Side-chain substitutions in a minibinder against shikimate kinase

The target was shikimate kinase from Actinopolymorpha.

Target sequence: MVEPRRPEYVLIGPVCAGKTTLGARLAERLGVEHVQLDSIANDYYRIAPGWDADTYNALMADSFVAAYRHFEPALAFAVESVVRDHHDCIFDLGAGHTSFLDRRLHERVVSALSPFSNVVLLLPSADTMTSVRTLWERCRQRGHTWIHDGVDFIEHWVTDDQNRRLADRVLFTEDRDPDALVEEILLGESTS

Starting binder sequence: MSLYEEFRELFEEYVREFGLPEDFIEFQLVYFELLKRGFDPAELAAAVDELADEWQEELRRAR

The predicted pose of the binder on its target:
């Protein structure tokens, strides 16, 4: 039983990792659509099985983490839907689409992305602590802290193995020009 | 000024200072942070859904 291979690039990684900038440049270079899931996913979320907007909003009043956990099945559904609906593009997935507090939902994304051979994880640095620190600073400059109810989301995205299990490659992005990163992605295929 | 209009103005202030949220979880966090200013999310649910659609449209225009 062999599923058809998908040649499309799929960019994954934490918030502030540069996925959208790189995705746009890669799509331009290859002459294909840049499918940014975060920019189209509300239509998927509304029809996701088990989604209840009233419950989500009530939880949001008291706990960001509780509301987010309620929403996570819709995030998995959106990934399954977008890769089914779009072809010949660059996929750009949000941080919550590939790394879950409920690890059972991750298995749905593993299955959805299993046909792809070009899943690229973006991180600032090969050094884990440097990546966490860099992303904390970028997010702080946007007015946020990412620790809620004992969950450190930045540490979770960087250090949990979910993104690494999905990725065929890791691209380290700190202090690098996006055009150089595109060349590395394309060259990496030729040098393996 | 309605509660919806007040909430929406605070979101627009966030965008003027920091730019659009870049990821849906960041949009959700901004919503959470604004609710801390004393809004009842049950009263704003439809407004937040509309704001999320507008945010996605703005992300598409930025590309």
């Amino acid at each position: 039983m062999v599923e058809p291979r998908r040649p499309e690039y799929v960019l994954i990684g934490p918030v502030c990792a540069g996925k959208t900038t790189l995705g746009a440049r890669l799509a331009e270079r290859l002459g294909v659509e840049h499918v940014q899931l975060d920019s189209i996913a509300n239509d998927y979320y509304r029809i996701a099985p088990g989604w209840d907007a009233d419950t989500y909003n009530a939880l949001m009043a008291d706990s960001f983490v509780a509301a987010y956990r309620h929403f996570e099945p819709a995030l998995a559904f959106a990934v399954e839907s977008v890769v089914r609906d779009h072809h010949d593009c660059i996929f750009d997935l949000g941080a919550g689409h590939t790394s879950f507090l409920d690890r059972r939902l991750h298995e749905r994304v593993v299955s959805a992305l299993s046909p792809f051979s070009n899943v690229v994880l973006l991180l600032p640095s090969a050094d884990t602590m440097t990546s966490v620190r860099t992303l904390w600073e970028r997010c702080r400059q946007r007015g946020h802290t990412w620790i809620h109810d004992g969950v450190d989301f930045i540490e979770h995205w960087v250090t949990d193995d979910q993104n690494r299990r999905l990725a065929d490659r890791v691209l380290f992005t700190e202090d690098r020009d996006p055009d150089a990163l595109v060349e590395e992605i394309l060259l990496g295929e030729s040098t393996s | 000024m309605s509660l919806y209009e007040e909430f929406r103005e605070l979101f627009e202030e966030y965008v003027r200072e920091f730019g659009l949220p870049e990821d849906f979880i960041e949009f959700q966090l901004v919503y959470f942070e604004l609710l801390k200013r004393g809004f009842d999310p049950a009263e704003l649910a439809a407004a937040v859904d509309e704001l999320a659609d507008e945010w996605q449209e703005e992300l598409r225009r930025a590309r």

All structures and outcomes here came from computational prediction, not from experiment.

The first mutant combined D23E, Q28M and A45V. Binder D23 lay against target V15 and G94 and hydrogen-bonded to the A95 backbone, near the like-charged D38. Binder Q28 hydrogen-bonded to target Y56, and A45 grazed target N57. Predicted affinity was far lower than for the starting design. No reliable pose emerged to explain the loss, and the starting design remained the running best.

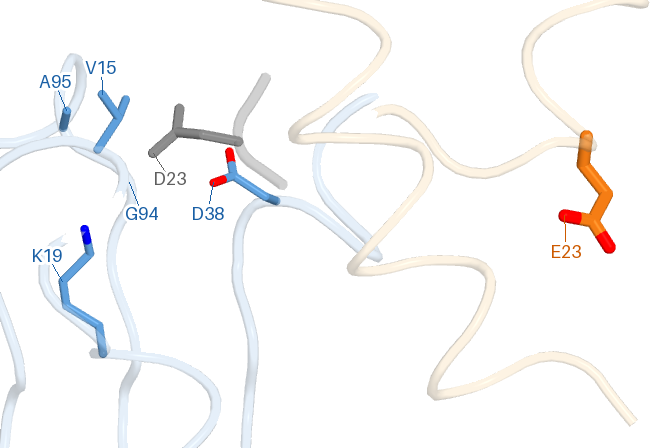
D23E near target V15, K19, D38, G94 and A95, with the old side chain gray, the new one orange and target residues blue. In every panel, a dashed line is a polar contact in that particular model; the text counts only contacts that most of the models share.

The next mutant paired D23E and A45V with F24S. Binder F24 rested on target Y45 and F71, its backbone hydrogen-bonded to D38. This variant was expected to bind more tightly, and it became the running best. E23 formed a salt bridge with target K19, S24 added hydrogen bonds to target D38 and Y45, and V45 settled against target N57. Longer reach at 23 and a small hydroxyl at 24 plausibly suited this polar patch, though no substitution was isolated.

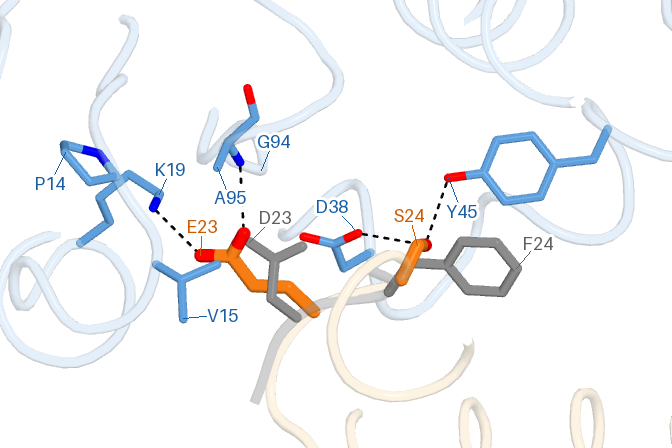
D23E and F24S with target V15, K19, D38 and Y45.

Q28M was then tried alone. Binder Q28 had by now lost its bond to target Y56 and leaned on F71. With methionine there, the modelled complex was more stable, and the substitution was kept. M28 nestled among target Y56, M60, F64, A67, Y68 and F71, a largely aromatic pocket that apparently preferred a flexible nonpolar chain to an amide. The first mutant had differed only in retaining F24, so F24 and M28 may have competed for room near target F71.

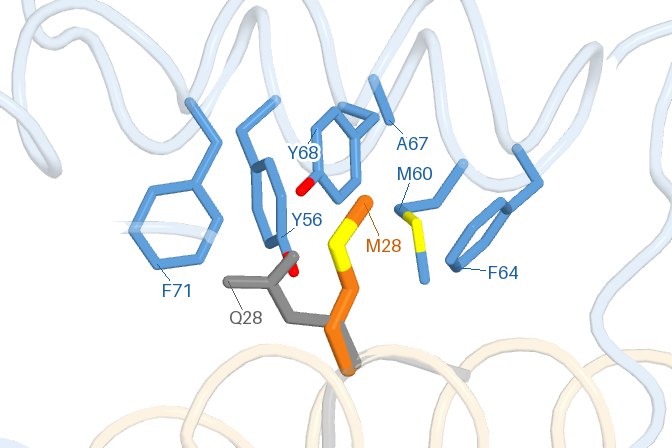
Q28M with target Y56, M60, F64, A67, Y68 and F71.

F18Y, A42R and L44M followed together. Binder F18 lay on target R142 and G143, while A42 and L44 had no lasting target contact. On this prediction binding was stronger, and all three were carried forward. Y18 kept the same partners, R42 reached target A58, and M44 still made no steady contact. Nearby, binder P41 gained target M60 and V45 gained target A53. Broader packing along the binder's third helix may have helped, but the credit could not be divided.

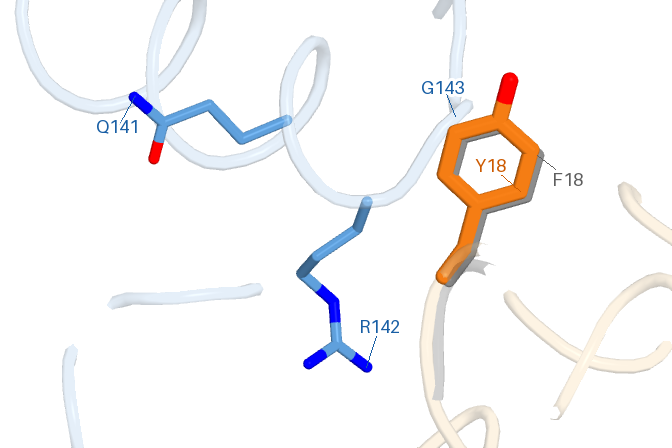
F18Y with target Q141, R142 and G143.

Another mutant carried S24T, L29M and R63K. Binder S24 hydrogen-bonded to target D38 and Y45, L29 sat among target F64, H144, W146 and H148, and R63 touched target Q36 and bonded to the H34 backbone. Once these were introduced, the predicted interaction weakened sharply, and they were dropped. No dependable pose was found. Each exchange was conservative, but similar chemistry need not mean a similar fit.

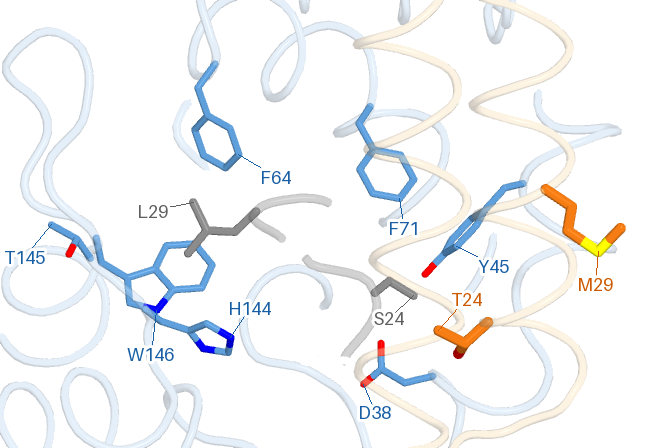
S24T and L29M near target D38, Y45, F64, H144 and W146.

I25V, Y31A and D49E came next. Binder I25 nestled among target V15, Y68, A95, G96, W146 and W157. Binder Y31 hydrogen-bonded to target N57 and covered M60, and D49 formed a salt bridge with target R46. Computed affinity fell far below that of the running best, and the complex could not be placed with confidence. Trimming two packing side chains, and losing the tyrosine hydroxyl, may have removed too much support.

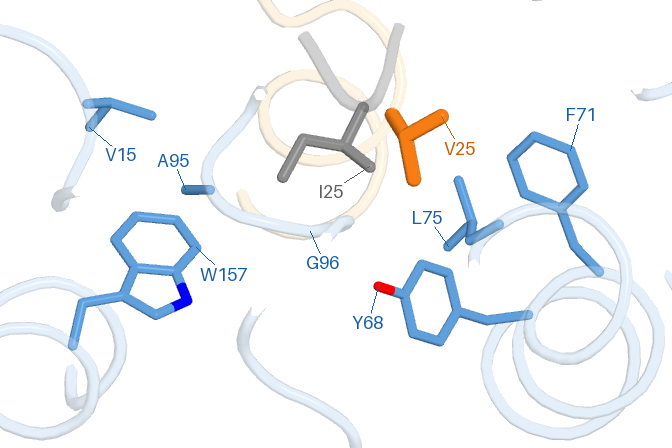
I25V with target V15, Y68, A95, G96 and W157.

E26Q was combined with R42Y and L59S. Binder E26 made a salt bridge with target R142 and a hydrogen bond to H144, R42 touched target A58, and L59 lay across target Q36, D38 and S39. The variant was predicted to bind much less tightly and was set aside. It gave no reliable pose. Losing the charge opposite target R142 was a plausible cause, although the other substitutions could have contributed.

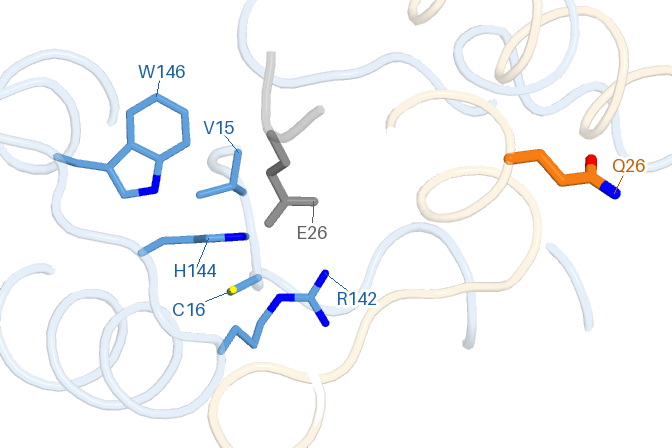
E26Q near target V15, R142, H144 and W146.

F32S stood alone, replacing a binder ring that contacted target M60, F64 and H148. The modelled complex was about as stable as before, and the running best was retained. S32 still touched target M60 and F64 but not H148. The ring therefore seemed dispensable despite its contacts.

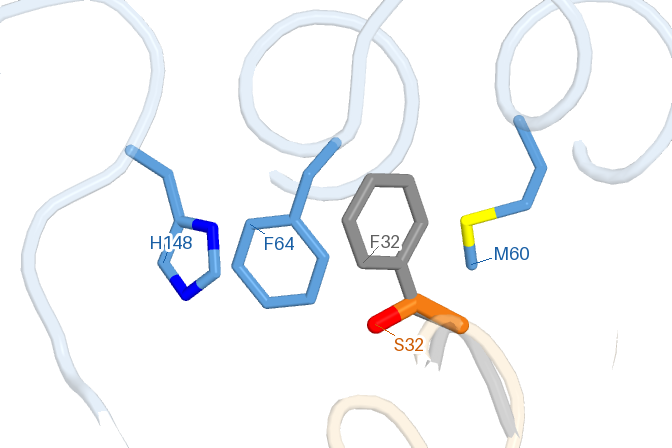
F32S with target M60, F64 and H148.

The following mutant bore V30L, L59E and R60M. Binder V30 only brushed target H144, L59 covered target Q36, D38 and S39, and R60 hydrogen-bonded to the target S39 backbone. These substitutions made predicted binding weaker and were not kept. L30 remained marginal, E59 traded its packing for a hydrogen bond to target S39, and M60 of the binder lost the backbone bond. Binder E26 also lost its bond to target H144. A new acid near target D38 and the removal of a hydrogen-bond donor may both have been costly.

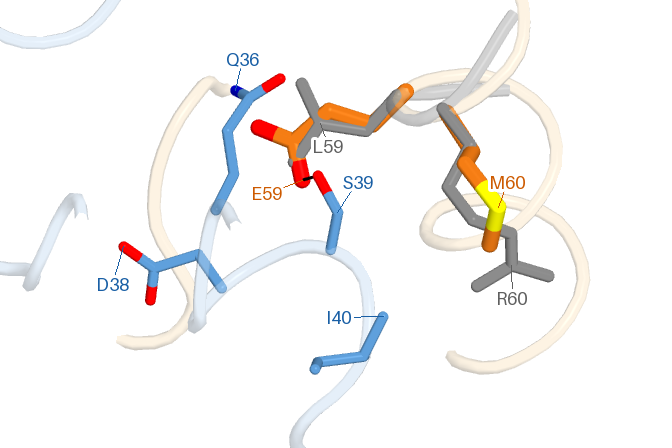
L59E and R60M with target Q36, D38, S39 and I40.

I25V and D49E returned, this time with F32A. Binder I25 occupied the pocket by target Y68 and W157, F32 lay against target M60, F64 and H148, and D49 paired with target R46. With these introduced, the computed interaction persisted essentially unaltered, and the running best stood. V25 kept target Y68, W146 and W157, A32 kept only target F64, and E49 lost the salt bridge. This tolerance pointed to Y31A as the likely problem in the earlier mutant with I25V and D49E, though position 32 also differed.

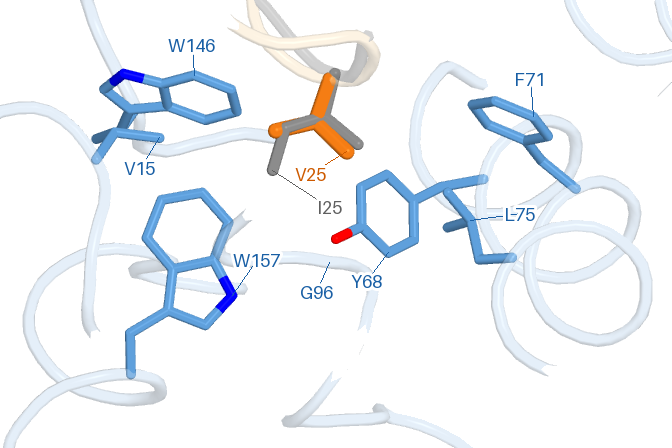
I25V with target V15, Y68, G96, W146 and W157.

Y14I, F32Y and L59A were tested together. Binder Y14 hydrogen-bonded to target H144 and the R142 backbone, F32 adjoined target F64, and L59 rested by target S39. Predicted affinity was far lower, and the mutant was discarded. No trustworthy pose was available. Isoleucine could not supply the tyrosine's side-chain hydrogen bonds, but crowding at 32 or lost packing at 59 might also have mattered.

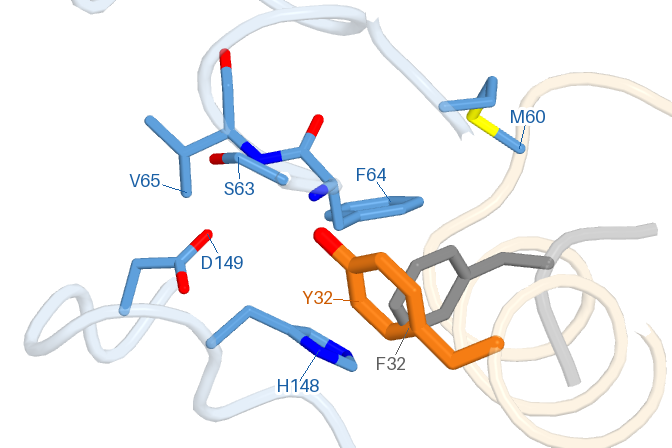
F32Y near target M60, S63, F64 and H148.

L20Y, P41W and D53Q formed the next set. The backbone of binder L20 bonded to target R142, and P41 touched target N57, M60 and A61. Binder D53 hydrogen-bonded to target N42 and formed a salt bridge with R46. This variant was expected to bind far less tightly and was not adopted. Y20 had no stable contact, and Q53 merely leaned on target R46. W41 spread over target D54, N57, A58 and A61, but that added surface apparently did not make up for the lost polar bonds.

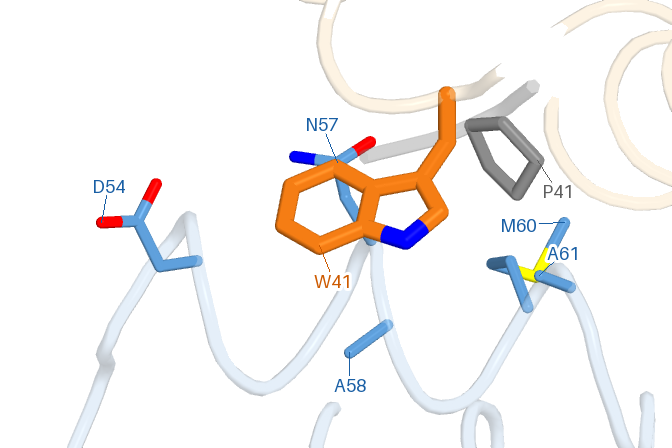
P41W with target D54, N57, A58, M60 and A61.

A further mutant introduced Y31W, F32Q and L59R. Binder Y31 bonded to target N57, F32 contacted target M60, F64 and H148, and L59 spanned target Q36, D38 and S39. The modelled complex was less stable, leaving the running best in place. W31 kept the N57 bond, Q32 bonded to the target M60 backbone, and R59 bonded to target S39. However, the packing at 59 vanished, and binder I25 lost target A95 and G96. As with glutamate at 59, a hydrogen bond may have been a poor exchange for leucine's fit.

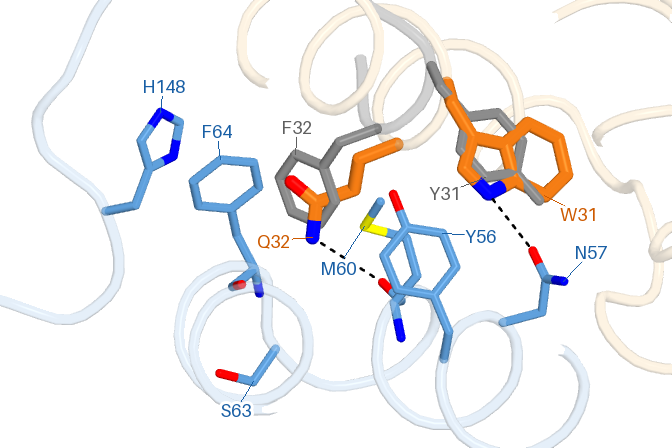
Y31W and F32Q with target N57, M60, F64 and H148.

L29F, V30T and V48P were then combined. Binder L29 was enclosed by target F64, H144, W146 and H148, whereas V30 and V48 only grazed target H144 and N57, respectively. On this prediction binding was much weaker, and none was retained. The model found no convincing pose. Phenylalanine may have overfilled the site, and proline could have disrupted the binder's third helix.

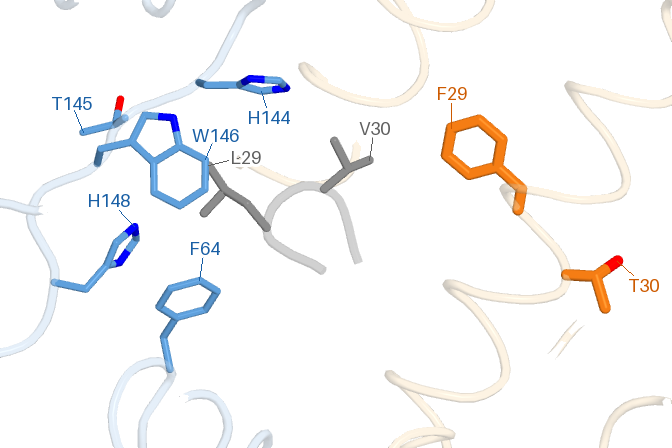
L29F and V30T near target F64, H144, W146 and H148.

Y14R was made alone, replacing the binder tyrosine that hydrogen-bonded to target H144 and the R142 backbone. Once it was introduced, the predicted interaction weakened greatly, and Y14 was kept. R14 found no steady partner, and binder L20 lost its backbone bond to target R142. The tyrosine probably helped secure this target loop, where a flexible cation near R142 made a poor replacement.

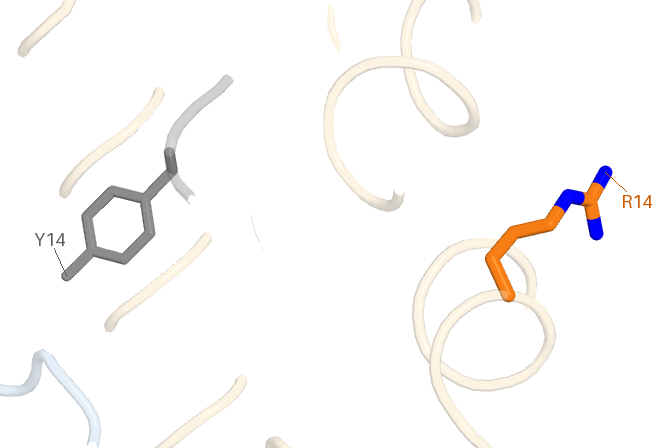
Close-up of the binder substitution Y14R.

The best design overall carried F18Y, D23E, F24S, Q28M, A42R, L44M and A45V, and was predicted to bind far better than the start.

Final binder sequence: MSLYEEFRELFEEYVREYGLPEESIEFMLVYFELLKRGFDPREMVAAVDELADEWQEELRRAR

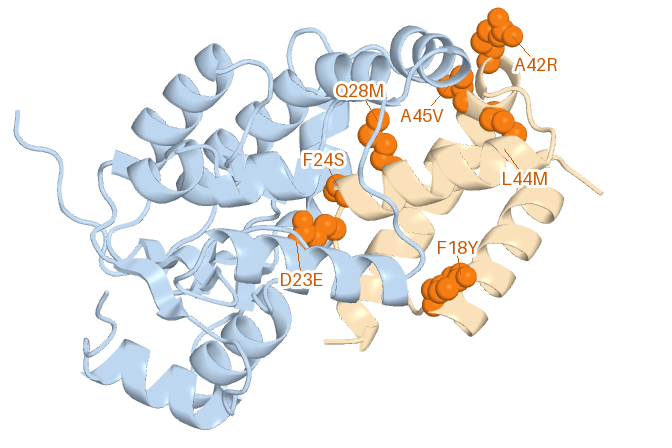
The final complex, with the target pale blue, the binder pale orange and side chains that differ from the start as orange spheres.

The predictions favored a nonpolar center held by polar contacts. The clearest single-residue preferences were binder M28 in the aromatic pocket by target F64, Y68 and F71, and binder Y14 against the target R142–H144 loop. Methionine at 28 was favored with a small serine at 24, bonded to target D38 and Y45, and was disfavored with phenylalanine there. Mutants with several substitutions gave less direct support for acids at binder 23, 26 and 53, facing target K19, R142 and R46, and for keeping binder L29, Y31, L59 and R60. Binder position 25 tolerated valine and 32 tolerated small residues, while the salt bridge at 49 appeared optional. The predictions argued against arginine at 14 and, more tentatively, against neutralizing the acids at 26 and 53, stripping the ring at 31, adding bulk at 29, placing a charge at 59, or putting proline within a helix.